Biochemist: The target is a putative phospholipid-binding protein: MIGQASTLDTGCATEAYDSVRTHLMERQIAHRAFGRIYDLHVDCSGGRVVLQGRCRTYHTKQLAHEAALDLAESSARVDNQIVVG

The starting nanobody, numbered sequentially, is: QVQLVESGGGSAQPGGSLRLSCAVSGSTALILSMGWFRQAPGKQRELVARIRNIDDSTNYADSVKGRFTISRDNGWNTVYLQSNSLKPEDSAVYYCNVIKLGWRPGDETDYWGQGTQVTVSS

Structure prediction before any mutation:
Amino acid sequence: MIGQASTLDTGCATEAYDSVRTHLMERQIAHRAFGRIYDLHVDCSGGRVVLQGRCRTYHTKQLAHEAALDLAESSARVDNQIVVG
Amino acid sequence: QVQLVESGGGSAQPGGSLRLSCAVSGSTALILSMGWFRQAPGKQRELVARIRNIDDSTNYADSVKGRFTISRDNGWNTVYLQSNSLKPEDSAVYYCNVIKLGWRPGDETDYWGQGTQVTVSS
């Protein structure tokens, strides 16, 4: 049986599809940064991954950056806008 | 590319329990759902349980509700099926399933394990 995932891409699915992808990445990045990023937001379009949020250390910002690189395809660029402060 | 390896199958008596595990190797990026299907001889493969990674929502076949519990680790590397109060009608080959999205709209791939036999004596 083909799963319901094949029906996620019909009608308005392109916008919902992009939202689903960014949310899945947000959950994985948050996990790899041990939940230490506040207001984490991920935008993915055109092969570009934009990270937004706040954290207390540059180490945490680096963890998020490395997670995004690992989770994205090789052609994606990571634009890390997470604010340390 | 992911590979799925099931374990934990075997024989049980009616009323017994088994815990199935499925290890996901390879990239876990964009895994939309993880779950279990089963197929008994002469029957179509049917959904048993699924968890969606967007919101941790779960879906169970009516025949297993209250008896089976799906779970997974937070890294999406392993999905489990705790199968309690087993009945002979639960006997089947159980297959792990993962649906992974690609980056292009409409790209998605189903991955399946080889299956693990569960046999509940009558």
């Amino acid at each position: 049986m083909i799963g319901q995932a094949s029906t996620l891409d019909t009608g308005c699915a392109t916008e919902a599809y992009d939202s689903v992808r960014t949310h899945l990445m947000e959950r994985q990045i948050a996990h790899r940064a041990f939940g230490r990023i506040y207001d984490l937001h991920v935008d993915c379009s055109g092969g570009r991954v934009v990270l937004q949020g706040r954290c207390r250390t540059y180490h945490t910002k680096q963890l998020a950056h490395e997670a995004a690189l690992d989770l994205a395809e090789s052609s994606a660029r990571v634009d890390n806008q997470i604010v340390v402060g | 590319q992911v590979q799925l390896v099931e374990s934990g199958g075997g024989s049980a008596q009616p009323g017994g329990s088994l815990r199935l595990s499925c290890a996901v190797s390879g990239s876990t990026a964009l895994i939309l759902s993880m779950g279990w299907f089963r197929q008994a001889p002469g029957k179509q493969r049917e959904l048993v349980a699924r968890i969606r990674n967007i919101d941790d929502s779960t879906n169970y076949a009516d025949s297993v509700k209250g008896r089976f519990t799906i779970s997974r680790d937070n890294g999406w590397n392993t999905v489990y099926l705790q199968s309690n109060s087993l009945k002979p009608e639960d006997s089947a080959v159980y297959y792990c399933n993962v649906i992974k999205l690609g980056w292009r709209p409409g790209d998605e791939t189903d991955y399946w394990g080889q299956g693990t036999q569960v046999t509940v004596s009558s």

Structural biologist: All structures and outcomes here are computed predictions, untested by experiment.

Biochemist: What do G102A and G106P do in the nanobody's CDR3?

Structural biologist: G102 grazes target Y17 and R21, while G106 has no lasting contact. Predicted binding is much weaker. A102 gains a backbone hydrogen bond to Y17, but the nanobody's framework W76 leaves target L24 and Q28. Stiffening the loop may disturb the wider fit.

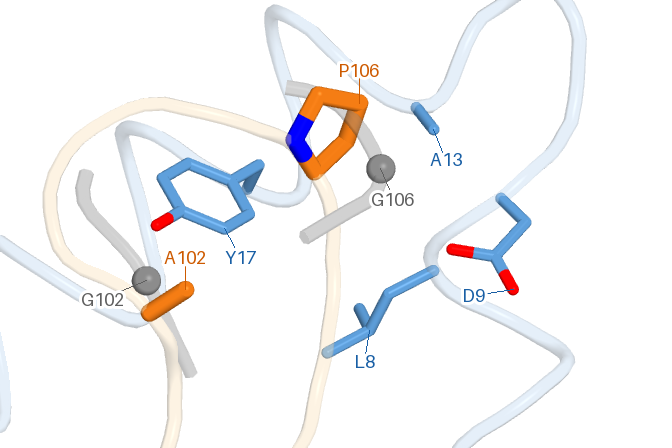
G102A and G106P near target A13 and Y17, with old side chains gray, new ones orange and target residues blue. In every panel, a dashed line is a polar contact in that particular model; a bond that most other predictions lack is treated as absent in the text.

Biochemist: And I54V in CDR2, with D107N in CDR3?

Structural biologist: I54 lies against target V20 and H23, with a backbone hydrogen bond to H23; D107 has no regular partner. Predicted binding is stronger, and this becomes the parent sequence. V54 retains H23 packing, and nanobody W76 gains target R27. The smaller valine may seat better, though removing the charge at 107 could also matter.

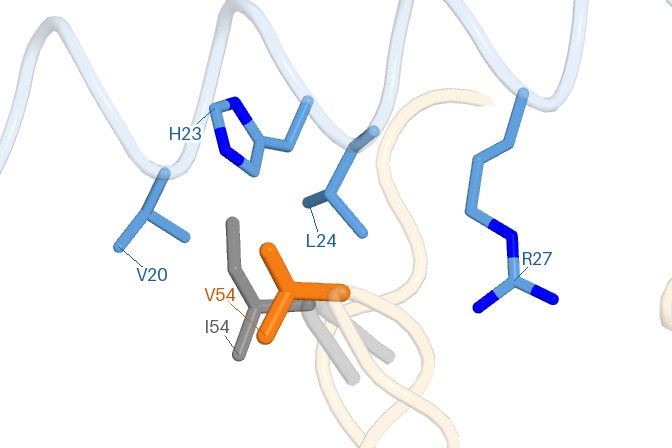
I54V beside target V20, H23, L24 and R27.

Biochemist: What about A29L and L30I in CDR1?

Structural biologist: A29 rests on target L71; L30 contacts R21 and makes a backbone hydrogen bond to Q28. The pair gives much weaker predicted binding, with no reliable placement on the target. Added bulk at 29 or altered branching at 30 may spoil the fit.

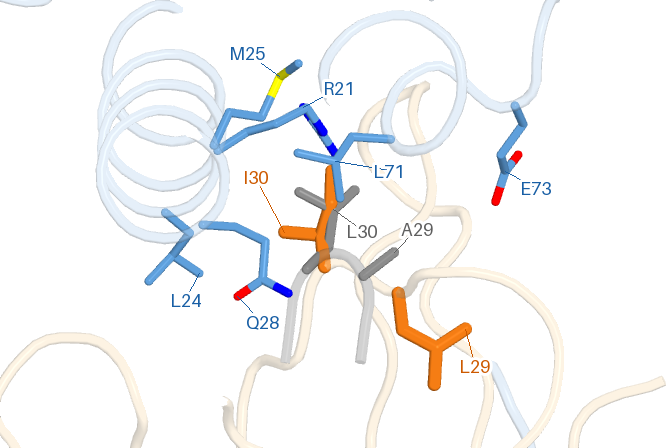
A29L and L30I near target R21, M25, Q28 and L71.

Biochemist: Suppose we combine I31L, N53K and L101F?

Structural biologist: I31 brushes target L24 and Q28, N53 has a backbone hydrogen bond to R27, and L101 sits against Y17 and L24. Predicted binding is far weaker, and the complex is uncertain. Lysine near the positive R27 is one possible cause.

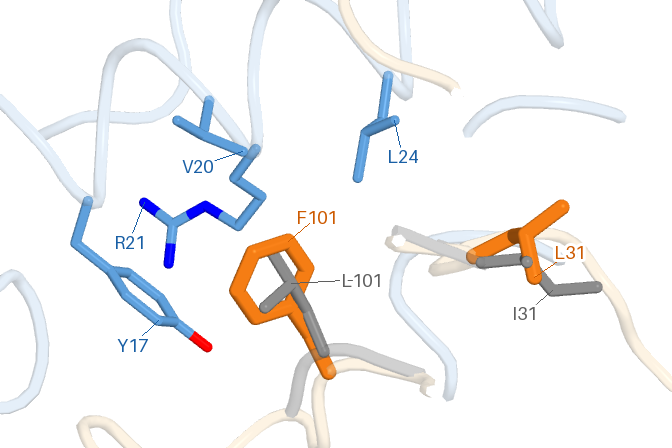
L101F and I31L near target Y17 and L24, with the variant overlaid on the earlier pose.

Biochemist: How does L101F fare alongside G102W?

Structural biologist: L101 meets target Y17 and L24, and G102 hydrogen-bonds to Y17 through the backbone. Again, predicted binding is much weaker. F101 adds V20 and R21 and W102 reaches E73, but the nanobody shifts, losing CDR1's backbone bonds to Q28. The neighboring rings may demand too much room.

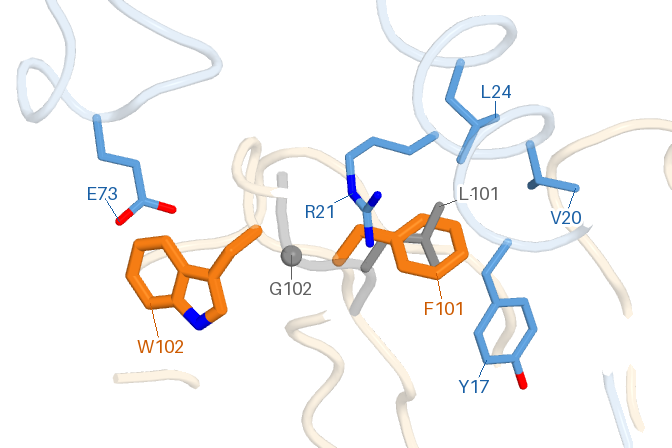
L101F and G102W near target Y17, R21 and E73, with the old binder overlaid on the new pose.

Biochemist: What happens with I31V and R104G?

Structural biologist: I31 skims target L24 and Q28, and R104 has a backbone hydrogen bond to Y17. Predicted binding weakens. That bond disappears, as does nanobody W103's bond to target R21. Glycine may leave CDR3 too flexible.

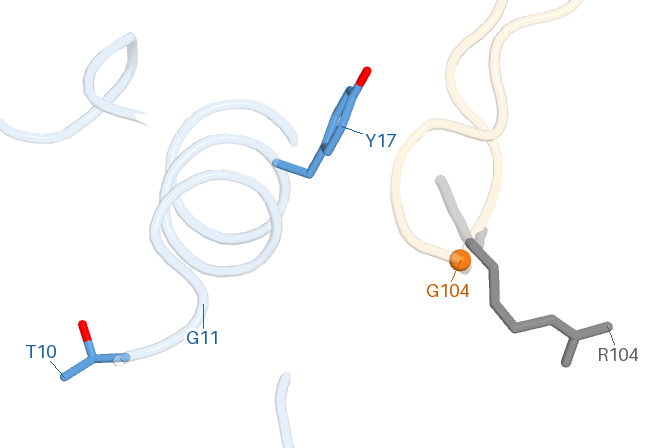
R104G near target T10, G11 and Y17.

Biochemist: And S33T with G102A?

Structural biologist: S33 has no persistent target contact, while G102 bonds through the backbone to target Y17. Predicted binding strengthens, making this the parent sequence. A102 bonds to R21 instead, nanobody L30 settles on target L24 and M25, and W103 adds target T22. Alanine may steady the loop, but it also appeared in a weaker variant, so context seems important.

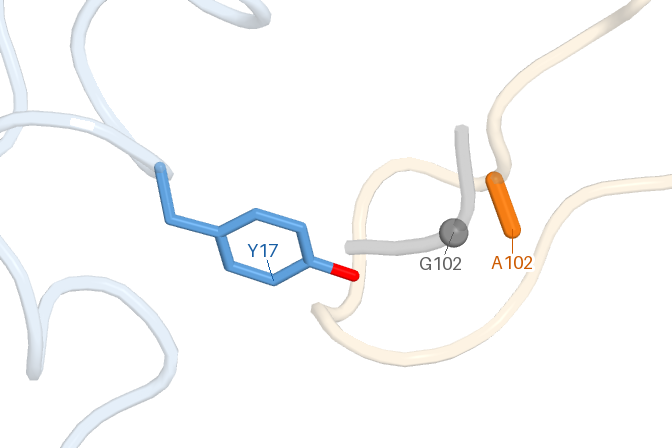
G102A beside target Y17.

Biochemist: What comes of L32Y, G106P and N107D?

Structural biologist: L32 contacts target L24; G106 and N107 form backbone hydrogen bonds to Y17 and R21, respectively. The variant has weaker predicted binding. Y32 adds V20 and D107 bonds to Y17, but the bonds from nanobody 104 and 107 to R21 vanish. Rearranging CDR3 may outweigh the extra packing.

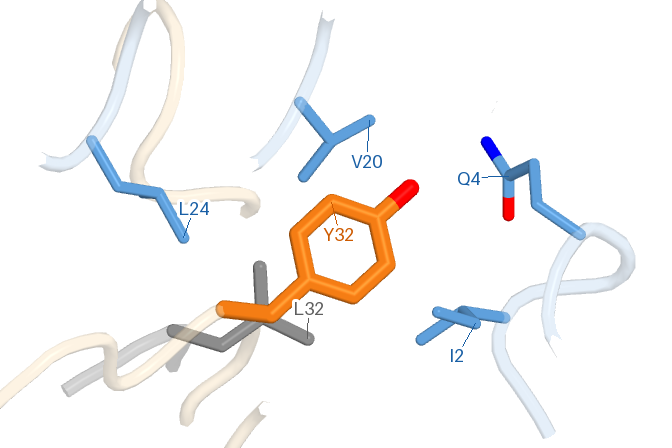
L32Y near target V20 and L24.

Biochemist: And just G106P and N107D?

Structural biologist: These replace the same residues bonded to target Y17 and R21, and predicted binding is weaker here too. The nanobody moves, and both new residues only graze Y17. This pair can therefore impair the modelled fit without L32Y.

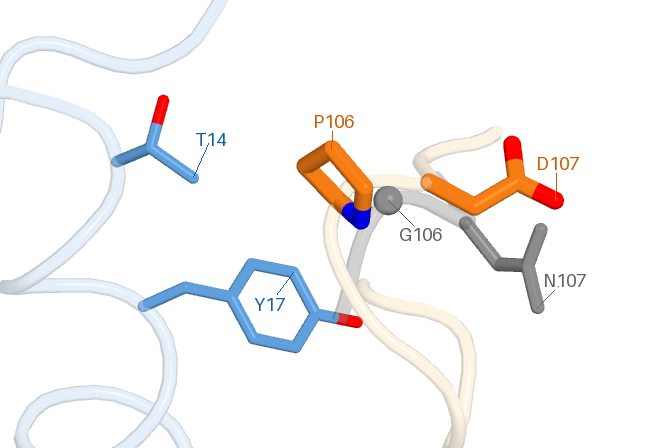
G106P and N107D near target T14 and Y17, with the old binder overlaid on the new pose.

Biochemist: What about A29S, V54I and G106P?

Structural biologist: A29 touches target L71, V54 contacts V20 and L24 with a backbone bond to R27, and G106 bonds to Y17. Predicted binding becomes much weaker, with no dependable pose. Polar serine may suit L71 poorly, but the mutations cannot be separated.

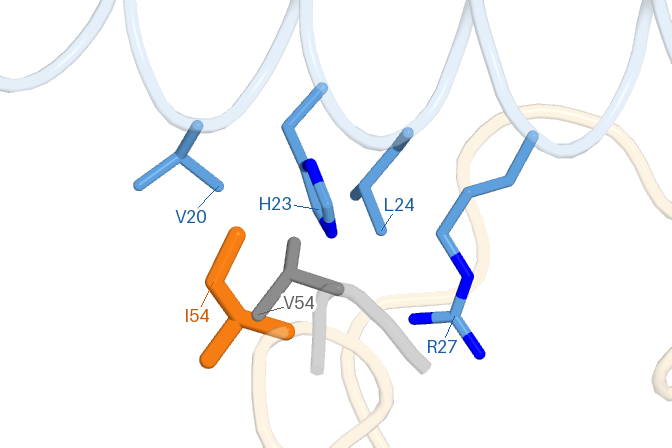
V54I beside target V20, H23, L24 and R27.

Biochemist: How do L30S and G106Q fare?

Structural biologist: L30 covers target L24 and M25 and has a backbone bond to Q28, while G106 bonds to Y17. The result is far weaker predicted binding and no trustworthy complex. Serine probably cannot replace leucine on that hydrophobic patch, although Q106 may contribute.

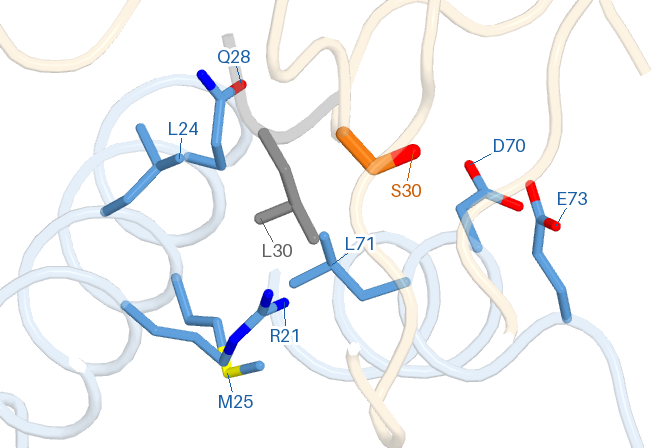
L30S near target L24, M25 and Q28.

Biochemist: Suppose L32N accompanies G106P and N107D?

Structural biologist: L32 lies on target L24, and the CDR3 pair bond to Y17 and R21. Predicted binding is weaker. N32 keeps L24 and D107 keeps R21, but P106, lacking a backbone NH, loses the Y17 bond. The CDR3 mutations alone also weakened the prediction, so asparagine's effect is unclear.

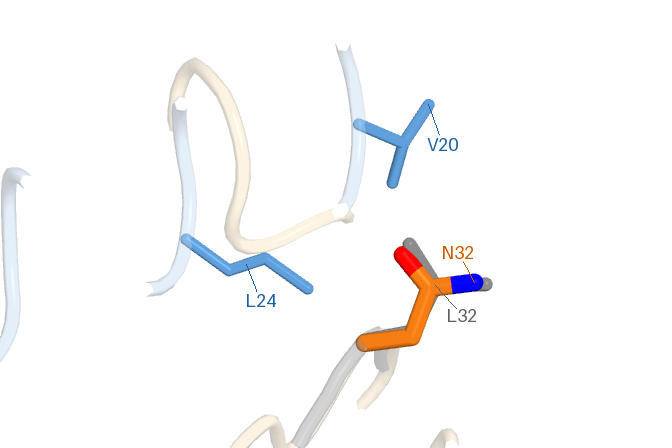
L32N near target V20 and L24.

Biochemist: And R52N in CDR2, with G106P and N107D?

Structural biologist: R52 has no stable target contact, whereas G106 and N107 bond to target Y17 and R21. Predicted binding weakens greatly. Both bonds go, and nanobody L30 loses target L24, M25 and Q28. N52 stays off the interface, so any effect it has is probably indirect.

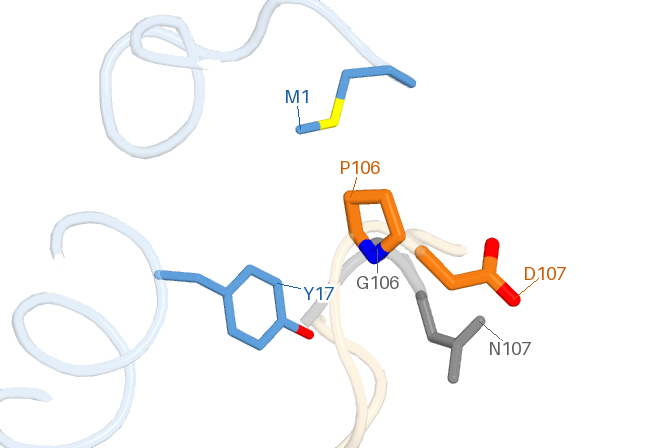
G106P and N107D near target M1 and Y17, with the old binder overlaid on the new pose.

Biochemist: What do T28I and A102V do?

Structural biologist: T28 and A102 make backbone hydrogen bonds to target Q28 and R21, respectively. Much weaker binding is predicted. V102 keeps its bond, but I28 loses contact, and nanobody R104 and G106 lose their bonds to the target. Branched valine may distort CDR3 while CDR1 loses an anchor.

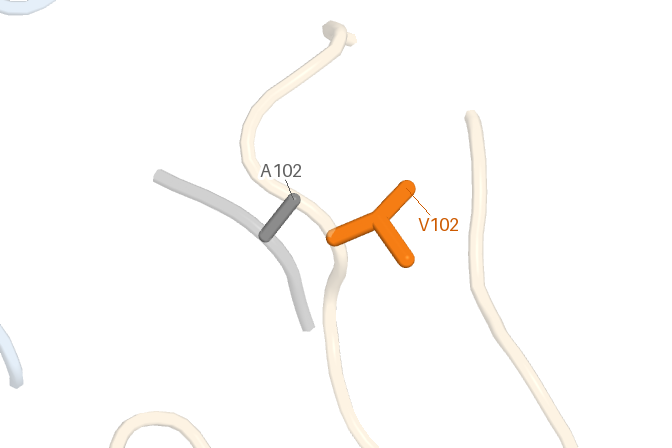
A102V, with the old binder overlaid on the new pose and no target residue close enough to draw.

Biochemist: What about A29H and W103V?

Structural biologist: A29 meets target L71. W103 nestles among R21, T22, M25, C44, V49 and A72, with a backbone bond to R21. Predicted binding is far weaker. H29 keeps L71, but V103 retains only M25, C44 and A72, and the nanobody shifts. Valine likely underfills this largely hydrophobic pocket.

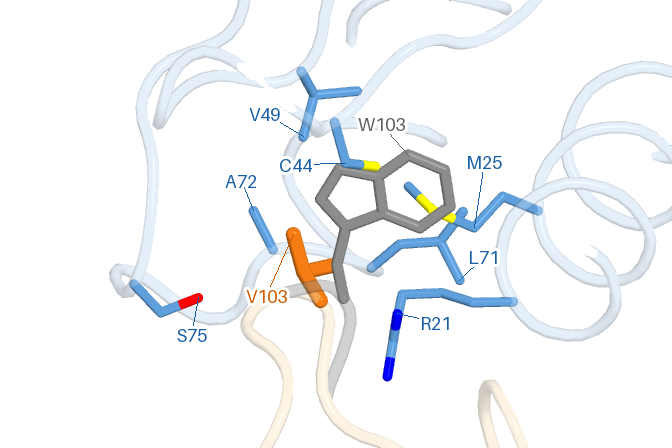
W103V near target M25, C44, V49 and A72, with the old binder overlaid on the new pose.

Biochemist: And T28Q, V54I and A102G together?

Structural biologist: T28, V54 and A102 have backbone bonds to target Q28, R27 and R21, respectively, and V54 also contacts V20 and L24. This variant shows much weaker predicted binding. The new residue 28 makes only glancing contacts, I54 bonds to H23 and G102 to Y17. Changing partners across all three loops may unsettle the fit along the target helix.

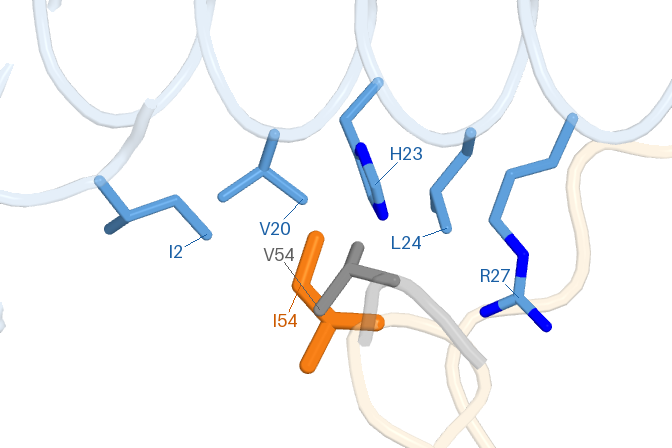
V54I near target V20, H23, L24 and R27.

Biochemist: How about L32Y, R52N and G106P?

Structural biologist: L32 rests on target L24, R52 has no lasting partner, and G106 bonds to Y17. Predicted binding is stronger, so this becomes the parent sequence. Y32 spans V20 and L24, P106 brushes R21, and nanobody P105 gains packing on R21. Tyrosine may cover the hydrophobic surface better. Each mutation also occurred in weaker variants carrying N107D, so the combination, with N107 retained, seems to matter.

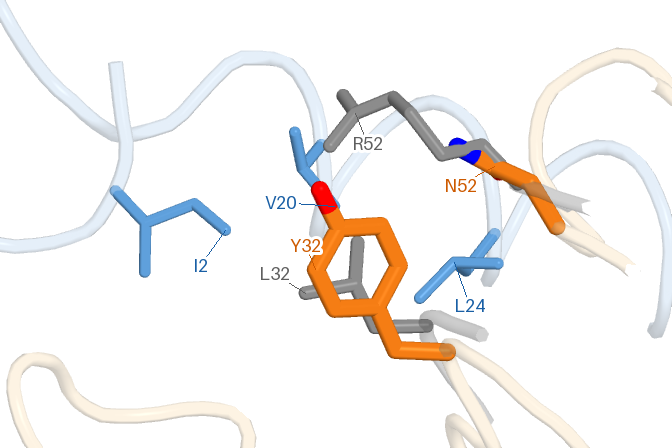
L32Y and R52N near target I2, V20 and L24.

Biochemist: What happens with V54A and W103Y?

Structural biologist: V54 contacts target H23 and L24 with a backbone bond to R27, and W103 occupies the pocket around M25 and C44. Predicted binding weakens. A54 keeps its bond but loses the packing, while Y103 trades R21, T22 and C44 packing for S75 and A76. Both smaller side chains probably fit less snugly.

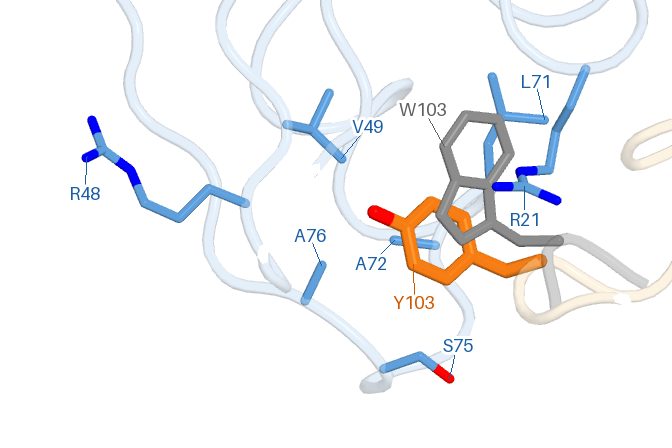
W103Y near target R21, V49, A72, S75 and A76.

Biochemist: Which design comes out best?

Structural biologist: The one carrying L32Y, S33T, R52N, I54V, G102A, G106P and D107N, with a confidently modelled interface and far stronger predicted binding than the start: QVQLVESGGGSAQPGGSLRLSCAVSGSTALIYTMGWFRQAPGKQRELVARINNVDDSTNYADSVKGRFTISRDNGWNTVYLQSNSLKPEDSAVYYCNVIKLAWRPPNETDYWGQGTQVTVSS

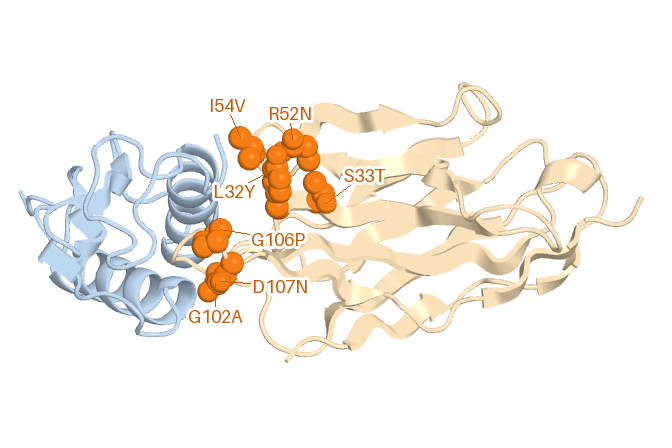
The final complex, target pale blue and binder pale orange, with side chains that differ from the start as orange spheres.

Biochemist: What does this target want from a binder?

Structural biologist: The predictions favor hydrophobic coverage of the target helix from V20 to Q28, using nanobody L30, Y32, V54, W76 and L101. They also favor tryptophan at 103 in the pocket lined by target M25, C44, V49 and A72, and a small alanine at 29 against target L71.

Backbone hydrogen bonds secure the modelled fit: nanobody T28 and L30 to target Q28, N53 and V54 to target R27, and A102, W103 and N107 to target R21. Nanobody D56 and K100 add salt bridges to target R27 and E73, respectively.

The predictions discourage shrinking 103, putting a polar residue at 30, crowding 101 and 102, or pairing P106 with D107. Because the mutations came in groups, these preferences are inferences about combinations rather than rules for single residues.